Q: The target is an NfeD-like C-terminal domain-containing protein from Lactobacillaceae, possibly just one domain of it, and the binder is an antibody Fv.

Target sequence: MQGDYLDQRLIGRQFTISATDLSVGATFYGILYHLNATQDLRVGDVVEVIHADQHGLTVRVVTAD

Starting heavy and light chains: VH: EVQLVESGGGLVQPGGSLRLSCAASGFTLDSVRMHWVRQAPGKGLEWVASIYPGSGITYYADSVKGRFTISADTSKNTAYLQMNSLRAEDTAVYYCARTYYDPSTYGLTTYWGQGTLVTVSS VL: DIQMTQSPSSLSASVGDRVTITCRASQSIYDDLAWYQQKPGKAPKLLIYSASKLQSGVPSRFSGSRSGTDFTLTISSLQPEDFATYYCQQQLRTPYTFGEGTKVEIK

A model of the two together, with the target as the first chain:
């Protein structure tokens, strides 16, 4: 994908997980990114982008459960 | 080899200003998170500020908000801390630190510089 | 803000002793906790990241664990070079708060 592992401008960005984000991925600047995480993601979680590469965006949950 | 070298510390009067530098080598700033952490003499560690140099997003401790500004120049591979309106309680060793996400371990690791001393005294 | 309560503030131990240090987070931080070692006049050094993962080059006598919001650093057999101050830090969200530190001294 154009810009997927070179788009370091997304690293540090926070956003709230939607149902669409979980099923198809998150869109930024018109580009659809697959989301990767070691935590289970739930609708309503606030996440932070910590890495971007050819496999999509790696996010982690920053809100308390 | 990763290195972080802080500079710019010194003696300054209350109300004065200093600019700290953190020169990085062995990695590029735009994919990591950079921090300033301080330690007052005989005291513990206190987080001061963070920047994501790629996105430009910054965060500050309440104790320094409005007085300190963290920034980065990715072309010089250097992070900065501009400290204005300095107070005696800002006296500390200031460390820069890097947090890196390693996709092979799924972990965030931290590397520390050696620190630069800031003394705020009349 | 997330507060980190570290205990004990100091301890005395002999070479060969098993040492445990605890940090409690005021709310859930998942596994987003680091342990650092600091010797006098030196910068902190990362020992454990992600609550339980050993940093490269750190001796295997160091280990970390989590039970809920309680985190433990263990030194299985204390060595002379392990006399230092130890800090935990939560890395979930700003302010990235530290524990107060634990000074480990020779008995």
């Amino acid at each position: 994908m154009q810009g997927d592992y070179l788009d370091q401008r997304l690293i540090g960005r926070q956003f709230t997980i939607s149902a669409t984000d979980l099923s198809v991925g998150a869109t930024f600047y018109g580009i659809l990114y697959h989301l990767n995480a070691t935590q289970d993601l739930r609708v309503g979680d606030v996440v932070e982008v910590i890495h971007a590469d050819q496999h999509g965006l790696t996010v982690r949950v920053v809100t308390a459960d | 080899e990763v290195q972080l070298v802080e500079s710019g510390g010194g003696l300054v009067q209350p109300g004065g200003s200093l600019r700290l530098s953190c020169a990085a080598s062995g990695f590029t700033l735009d994919s990591v998170r950079m921090h300033w952490v301080r330690q007052a003499p005989g005291k513990g560690l206190e987080w001061v500020a963070s920047i994501y140099p790629g996105s430009g997003i910054t965060y500050y401790a309440d104790s320094v908000k409005g007085r300190f500004t963290i920034s980065a120049d990715t072309s010089k591979n250097t992070a900065y801390l501009q400290m204005n309106s300095l107070r005696a309680e800002d006296t500390a060793v200031y460390y820069c630190a890097r947090t890196y996400y390693d996709p092979s371990t799924y972990g965030l690791t931290t590397y520390w510089g050696q620190g630069t001393l800031v003394t705020v005294s009349s | 803000d997330i507060q980190m309560t570290q205990s004990p503030s100091s301890l005395s131990a002999s070479v060969g002793d098993r040492v445990t240090i605890t940090c409690r987070a005021s709310q859930s931080i998942y596994d987003d906790l680091a342990w650092y070692q600091q010797k006098p006049g030196k910068a902190p050094k990362l020992l454990i990241y992600s609550a339980s993962k050993l940093q490269s080059g750190v001796p295997s006598r160091f280990s970390g664990s989590r039970s809920g919001t309680d985190f433990t650093l263990t030194i299985s057999s204390l060595q002379p070079e392990d006399f230092a101050t130890y800090y935990c830090q939560q890395q979930l969200r700003t302010p990235y708060t530290f524990g107060e530190g634990t000074k480990v001294e020779i008995k």

Where do they meet?

A: The site takes in target residues Gln8 to Arg13, a loop from Asn36 to Gln39, strand residues including Glu48, Ile50, His51, Thr58 and Arg60, and the tail ending at Asp65. All structures and binding outcomes here are computed, with no experiment behind them. Numbering runs sequentially along each chain and follows no antibody convention.

Q: Is a candidate with glycine in place of heavy Tyr106, tyrosine in place of light Leu92 and lysine in place of light Arg93 an upgrade?

A: No, it is predicted to be more of a sidegrade, so the starting design remains the current lead. Heavy Gly106 only grazes target Thr38, where the tyrosine rests. Light Lys93 gives up arginine's hydrogen bond to the backbone of target Val62, but light Tyr92 makes one and keeps the backbone bond to target Arg60. Gains and losses may cancel.

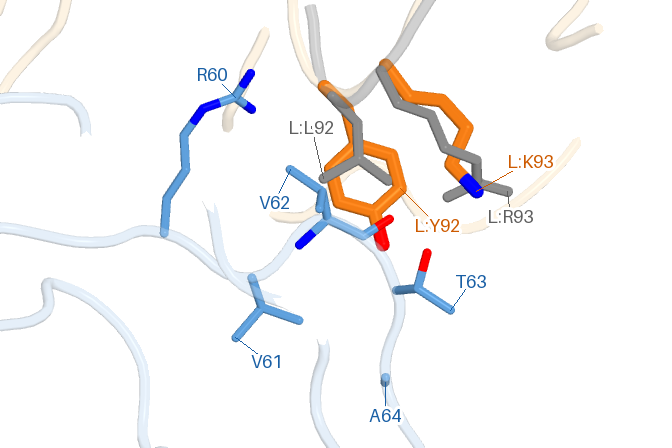
Tyrosine in place of light Leu92 and lysine in place of light Arg93 by target Arg60 to Ala64, with old side chains gray, new ones orange and target residues blue. In every panel, a dashed line is a polar contact in that particular model; some don't hold up in repeat predictions, and the text doesn't count them.

Q: Does threonine in place of heavy Tyr52 undermine what the current lead does well?

A: Yes, it severely undermines predicted binding. The tyrosine lies against target Ile11, Gly12 and Glu48 and hydrogen-bonds to that glutamate. With threonine, no reliable complex emerges. A short, branched side chain probably cannot cover the same surface as the ring.

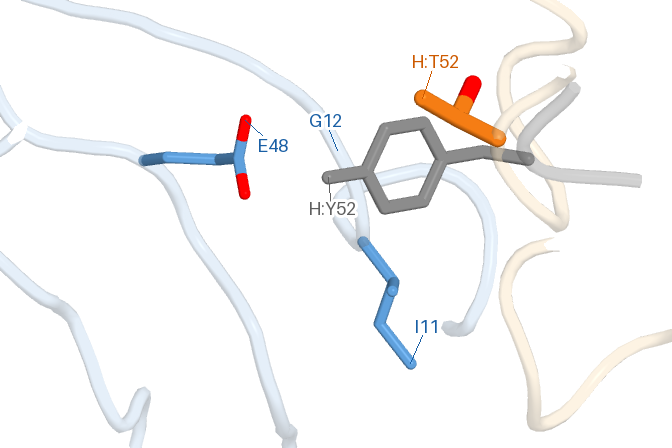
Threonine in place of heavy Tyr52, overlaid on the earlier pose by target Ile11, Gly12 and Glu48.

Q: How would you describe the impact of leucine in place of heavy Tyr101?

A: Strongly negative, according to the prediction. This CDR-H3 tyrosine covers target Ile50, His51 and Thr58, and the leucine candidate cannot be placed with confidence. Hydrophobic character alone seems insufficient for this patch.

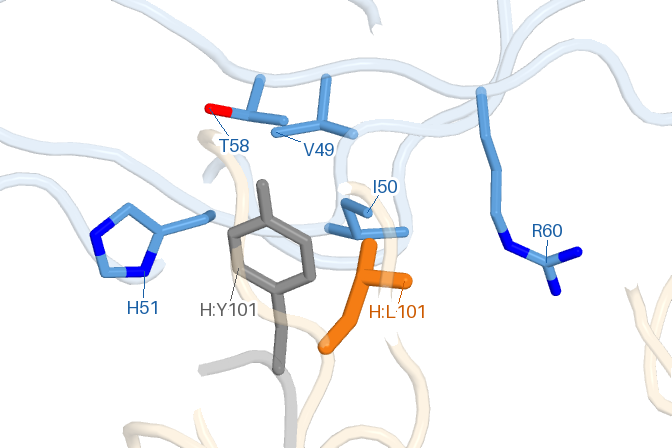
Leucine in place of heavy Tyr101, overlaid on the earlier pose by target Ile50, His51 and Thr58.

Q: Does tyrosine in place of light Asp32 leave binding unchanged?

A: No, predicted binding goes up, and this becomes the current lead. The aspartate forms a salt bridge with target Arg60, whereas tyrosine leans on that arginine and hydrogen-bonds to target Gln39. A broad ring with a polar tip apparently offers more here than the charge pair.

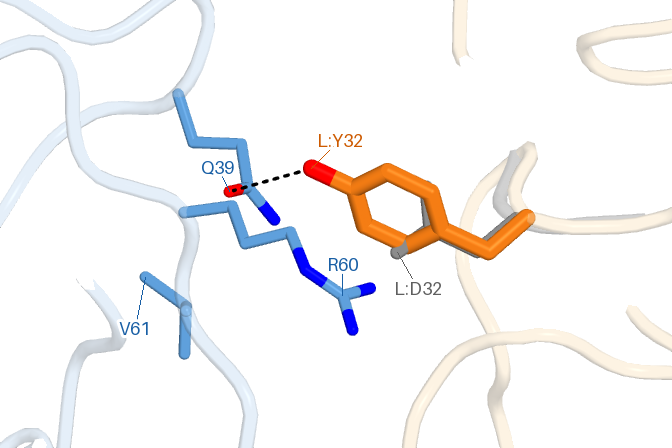
Tyrosine in place of light Asp32, beside target Gln39, Arg60 and Val61.

Q: Do leucine in place of heavy Tyr100 and phenylalanine in place of heavy Tyr101 make the binder stick better?

A: Yes, modelled binding improves, and both are carried forward. Heavy Phe101 still covers target Ile50, His51 and Thr58, so the hydroxyl looks dispensable. Neither residue at heavy position 100 has a lasting contact.

Elsewhere, heavy Tyr106 reaches target Thr58, heavy Leu108 meets target Ile50, and light Tyr30 hydrogen-bonds to the backbone of target Asp65, while heavy Pro103 leaves target His51. The loop may settle differently, but neither substitution can take the credit alone.

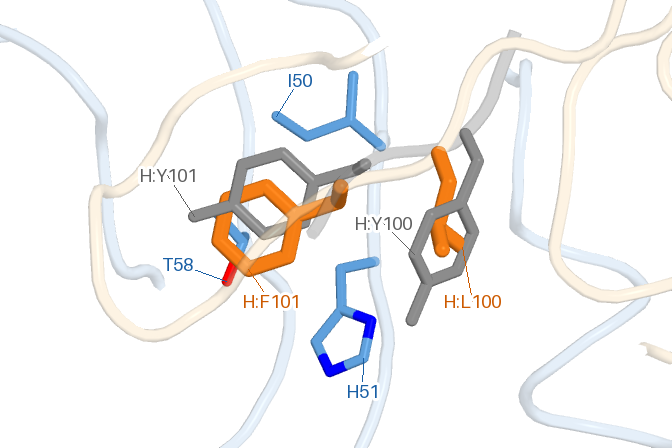
Phenylalanine in place of heavy Tyr101 and leucine in place of heavy Tyr100, with target Ile50, His51 and Thr58.

Q: Is phenylalanine in place of heavy Tyr52, with glutamate in place of light Arg93, an upgrade?

A: No, it computes as a sidegrade, and neither is kept. Heavy Phe52 stays against target Ile11 and Gly12 but loses target Glu48, hydrogen bond included. Light Arg93 only brushes the target in the current lead, and glutamate makes no consistent contact. Light Tyr30 also loses its bonds to the backbone of target Thr63 and Asp65. Holding level despite this suggests that the ring at heavy position 52 matters more than its hydroxyl.

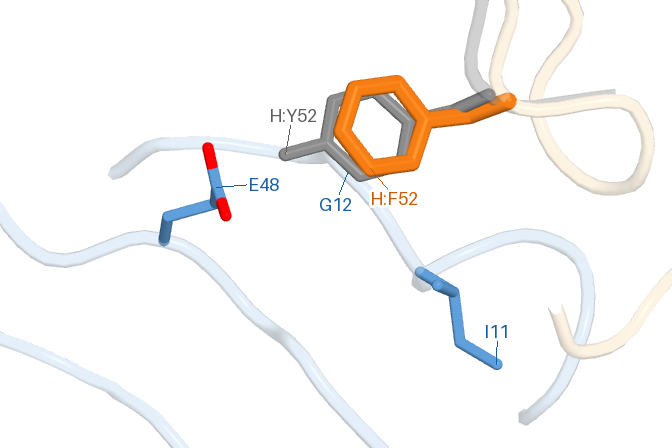
Phenylalanine in place of heavy Tyr52, beside target Ile11, Gly12 and Glu48.

Q: Does methionine in place of heavy Phe101 undermine the current lead?

A: Yes, it is expected to weaken binding. Methionine touches the same target residues, Ile50, His51 and Thr58, though light Tyr30 loses its bond to the backbone of target Asp65. Together with the leucine result, this suggests that a flat, rigid ring fits the patch better than an aliphatic chain.

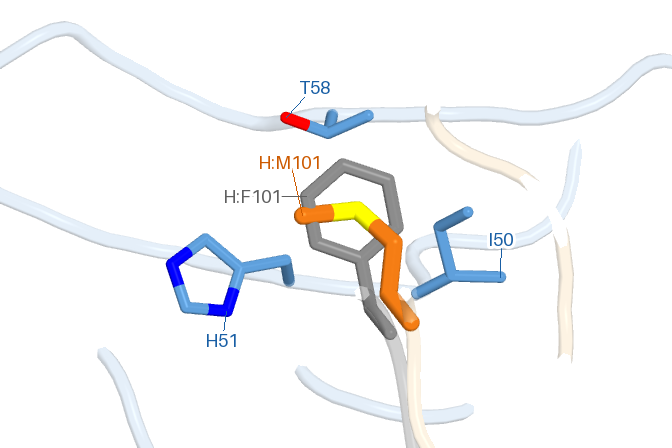
Methionine in place of heavy Phe101, beside target Ile50, His51 and Thr58.

Q: What is the impact of arginine in place of light Tyr30?

A: Positive, the prediction says, and it joins the current lead. Arginine preserves the contacts with target Val61 and Asp65 and the hydrogen bond to the backbone of target Thr63. The bond to the Asp65 backbone goes, but light Ser28 gains a hydrogen bond to that residue. A positive charge may suit the target's acidic end enough to offset having target Arg42 nearby.

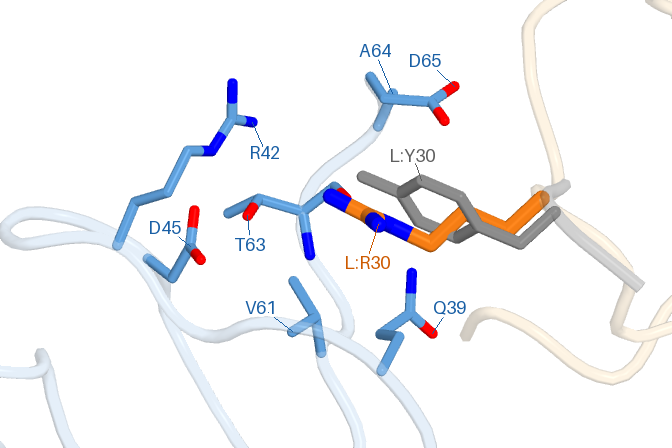
Arginine in place of light Tyr30, with target Arg42, Val61, Thr63 and Asp65.

Q: Does tyrosine in place of heavy Arg33 leave binding unchanged?

A: No, computed binding goes down sharply. The arginine forms a salt bridge with target Glu48, despite sitting near target Arg60. Tyrosine hydrogen-bonds to that glutamate and adds contact with target Ile11 and Ile50, which looks reasonable. Losing the charge may matter, but the contacts do not fully explain so large a drop.

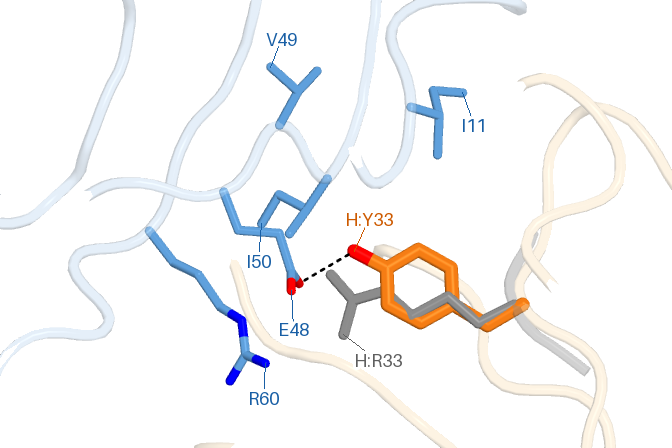
Tyrosine in place of heavy Arg33, among target Ile11, Glu48, Ile50 and Arg60.

Q: Does the binder stick better with histidine in place of heavy Asp30, leucine in place of heavy Tyr52 and arginine in place of heavy Phe101?

A: No, predicted binding is far worse. In the current lead, heavy Asp30 touches target Gln8, and the rings cover the patches around target Ile11 and Ile50. This candidate has no trustworthy bound arrangement. Removing both rings is a plausible cause, although the three effects cannot be separated.

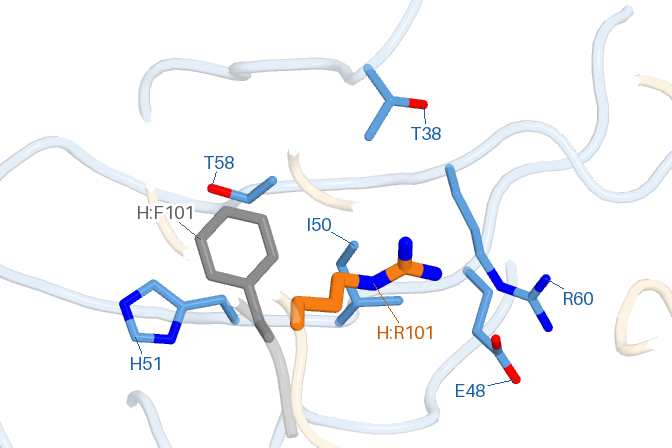
Arginine in place of heavy Phe101, overlaid on the earlier pose by target Ile50, His51, Thr58 and Arg60.

Q: Is it an upgrade to put glutamate in place of heavy Ile57, leucine in place of light Ser28 and glutamine in place of light Arg30?

A: No, it is a large predicted downgrade. Heavy Ile57 rests on target Gly12 and Arg13, while glutamate only skims the glycine. Light Leu28 loses serine's contacts with target Ala64 and Asp65. Light Gln30 bonds to target Gln39 and the Val61 backbone, leaving the end of the tail.

Light Tyr32 loses its own hydrogen bonds to those same partners, and heavy Leu108 leaves target Ile50. Heavy Ser55 gains contact with target Ile11 and Gly12, apparently too little to compensate. No single substitution can be blamed.

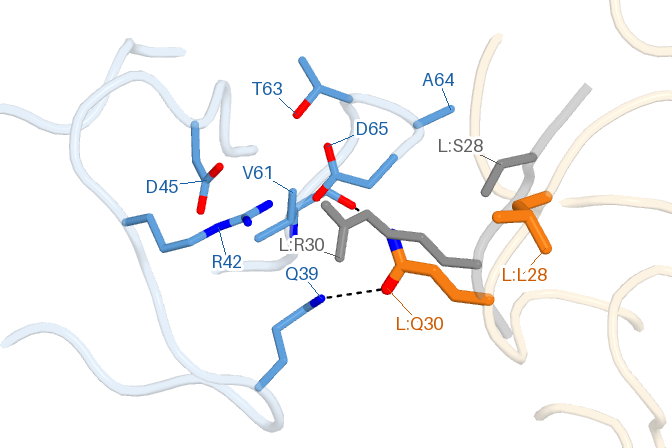
Glutamine in place of light Arg30 and leucine in place of light Ser28, with target Gln39, Val61 and Thr63 to Asp65.

Q: Does arginine in place of heavy Tyr52 undermine the current lead?

A: Yes, badly, in the prediction. Arginine could in principle pair with target Glu48, the tyrosine's hydrogen-bond partner, yet no convincing complex forms. The surface at target Ile11 and Gly12 again seems to need an aromatic ring.

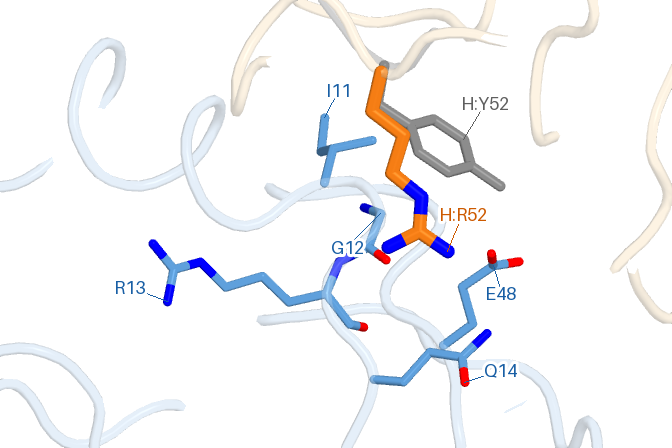
Arginine in place of heavy Tyr52, overlaid on the earlier pose by target Ile11, Gly12, Arg13 and Glu48.

Q: How would you describe the impact of glutamate in place of heavy Ser55?

A: Very negative, as modelled. The serine hydrogen-bonds to the backbone of target Ile11, and with glutamate the binder's placement becomes uncertain. A longer, charged side chain may not fit so near the backbone, even with target Arg9 and Arg13 in the neighbourhood.

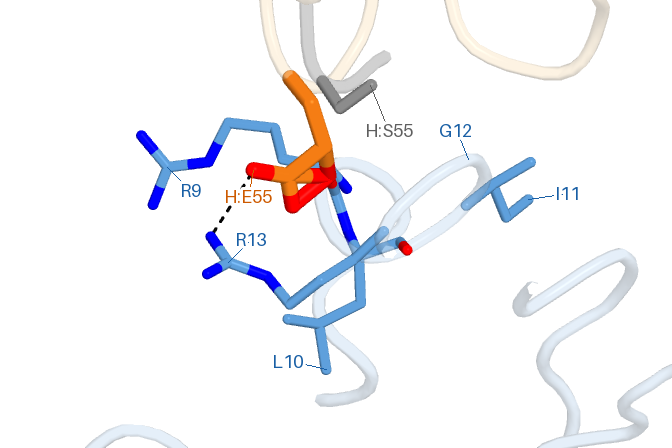
Glutamate in place of heavy Ser55, beside target Arg9 to Arg13.

Q: Do arginine in place of heavy Gly54 and arginine in place of heavy Tyr106 leave binding unchanged?

A: No, expected binding falls steeply. Heavy Arg54 presses on target Gln8, which the glycine hardly reaches. Heavy Arg106 trades the ring's contacts with target Ala37, Thr38 and Thr58 for a hydrogen bond to the Ala37 backbone. Extra positive charge near an arginine-rich site, or the loss of glycine's flexibility, could be responsible, but neither substitution is isolated.

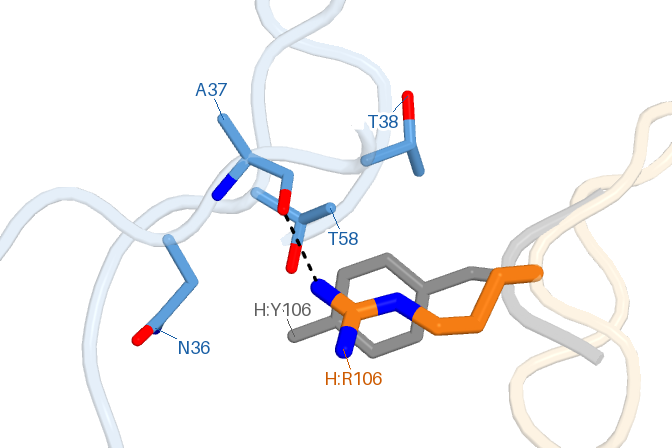
Arginine in place of heavy Tyr106, with target Asn36, Ala37, Thr38 and Thr58.

Q: Do lysine in place of heavy Ser31 and aspartate in place of heavy Arg33 make the binder stick better?

A: No, they make predicted binding much worse. The serine has only glancing contact with target Gln8 and Ile11, while the arginine pairs with target Glu48. The candidate yields no dependable complex. Aspartate may repel that glutamate, though the lysine could contribute too.

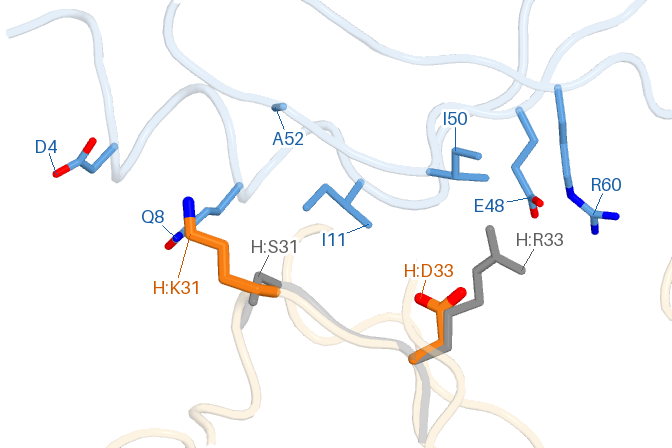
Aspartate in place of heavy Arg33 and lysine in place of heavy Ser31, overlaid on the earlier pose by target Gln8, Ile11, Glu48 and Arg60.

Q: Is serine in place of heavy Tyr106 an upgrade?

A: No, it is a predicted sidegrade, and the tyrosine stays. The ring lies across target Ala37, Thr38 and Thr58, whereas serine just brushes Thr38. Meanwhile heavy Phe101 picks up target Thr38 and heavy Pro103 regains target His51, so neighbours may compensate for a small residue here.

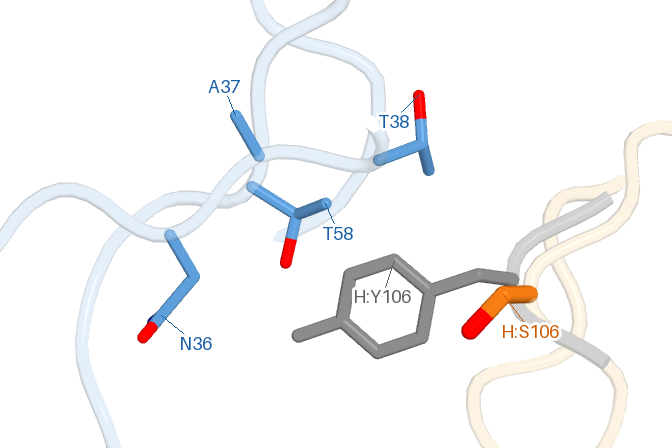
Serine in place of heavy Tyr106, with target Asn36, Ala37, Thr38 and Thr58.

Q: Does isoleucine in place of light Tyr32 undermine what the current lead does well?

A: Yes, it greatly undermines modelled binding. The tyrosine sits against target Arg60 and Val61 and hydrogen-bonds to target Gln39 and the Val61 backbone. Isoleucine scarcely reaches the arginine, and heavy Leu108 also loses target Ile50. Isoleucine probably lacks the reach and the polar group that this position uses.

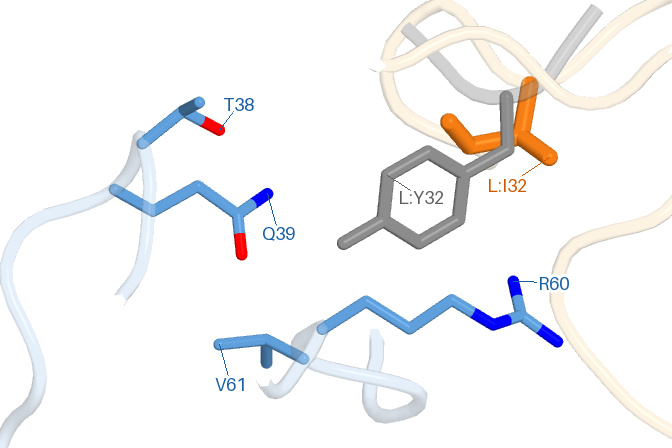
Isoleucine in place of light Tyr32, beside target Gln39, Arg60 and Val61.

Q: What is the impact of phenylalanine in place of heavy Leu29, alanine in place of heavy Ser104 and valine in place of light Ile29?

A: Positive, by the prediction, and all three are kept. None of these positions holds a stable contact with the target before or after. Heavy Val32 gains contact with target Ile50, while heavy Arg33 loses its salt bridge to target Glu48 and heavy Ile57 leaves target Gly12. The substitutions may reshape the loops, but the contacts do not explain the gain or single out its source.

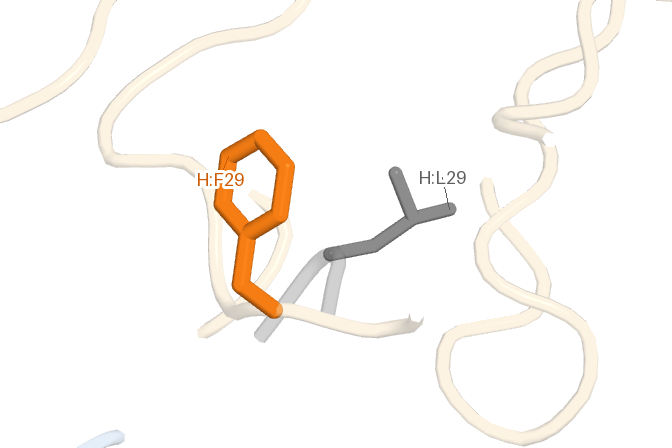
Phenylalanine in place of heavy Leu29, with the earlier binder overlaid on the new pose and no target residue near enough to draw.

Q: Which design is best overall?

A: That candidate, which is predicted to bind far better than the start, with a confidently modelled interface. It carries heavy Phe29, Leu100, Phe101 and Ala104, and light Val29, Arg30 and Tyr32.

Its sequences are: VH: EVQLVESGGGLVQPGGSLRLSCAASGFTFDSVRMHWVRQAPGKGLEWVASIYPGSGITYYADSVKGRFTISADTSKNTAYLQMNSLRAEDTAVYYCARTLFDPATYGLTTYWGQGTLVTVSS VL: DIQMTQSPSSLSASVGDRVTITCRASQSVRDYLAWYQQKPGKAPKLLIYSASKLQSGVPSRFSGSRSGTDFTLTISSLQPEDFATYYCQQQLRTPYTFGEGTKVEIK

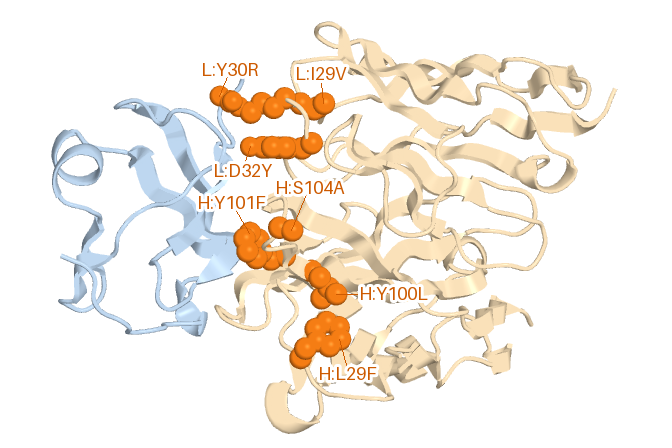
The whole final complex, with the target pale blue, the binder pale orange and side chains that differ from the start as orange spheres.

Q: What does this target want from a binder?

A: The predictions favor three aromatic anchors. Heavy position 52 needs a ring against target Ile11 and Gly12, and heavy position 101 needs one over target Ile50, His51 and Thr58, with the hydroxyl apparently optional at both. Light position 32 does best with tyrosine, which lies along target Arg60 and bonds to target Gln39 and the Val61 backbone.

Around these, they favor serine at heavy position 55 by the backbone of target Ile11, and light Arg30 along the target's tail, where light Ser28 and the light framework's Arg66 engage target Asp65. The backbones of light Gln91 and Leu92 hold target Arg60. Heavy Arg33 is worth keeping, although its salt bridge is absent from the best design. Heavy position 106 tolerates a small residue, light position 93 appears permissive, and changes away from the contact surface can help in combination.

The predictions argue against non-aromatic replacements at the anchors, glutamate at heavy position 55, and adding a charge merely because the target has an opposite one nearby.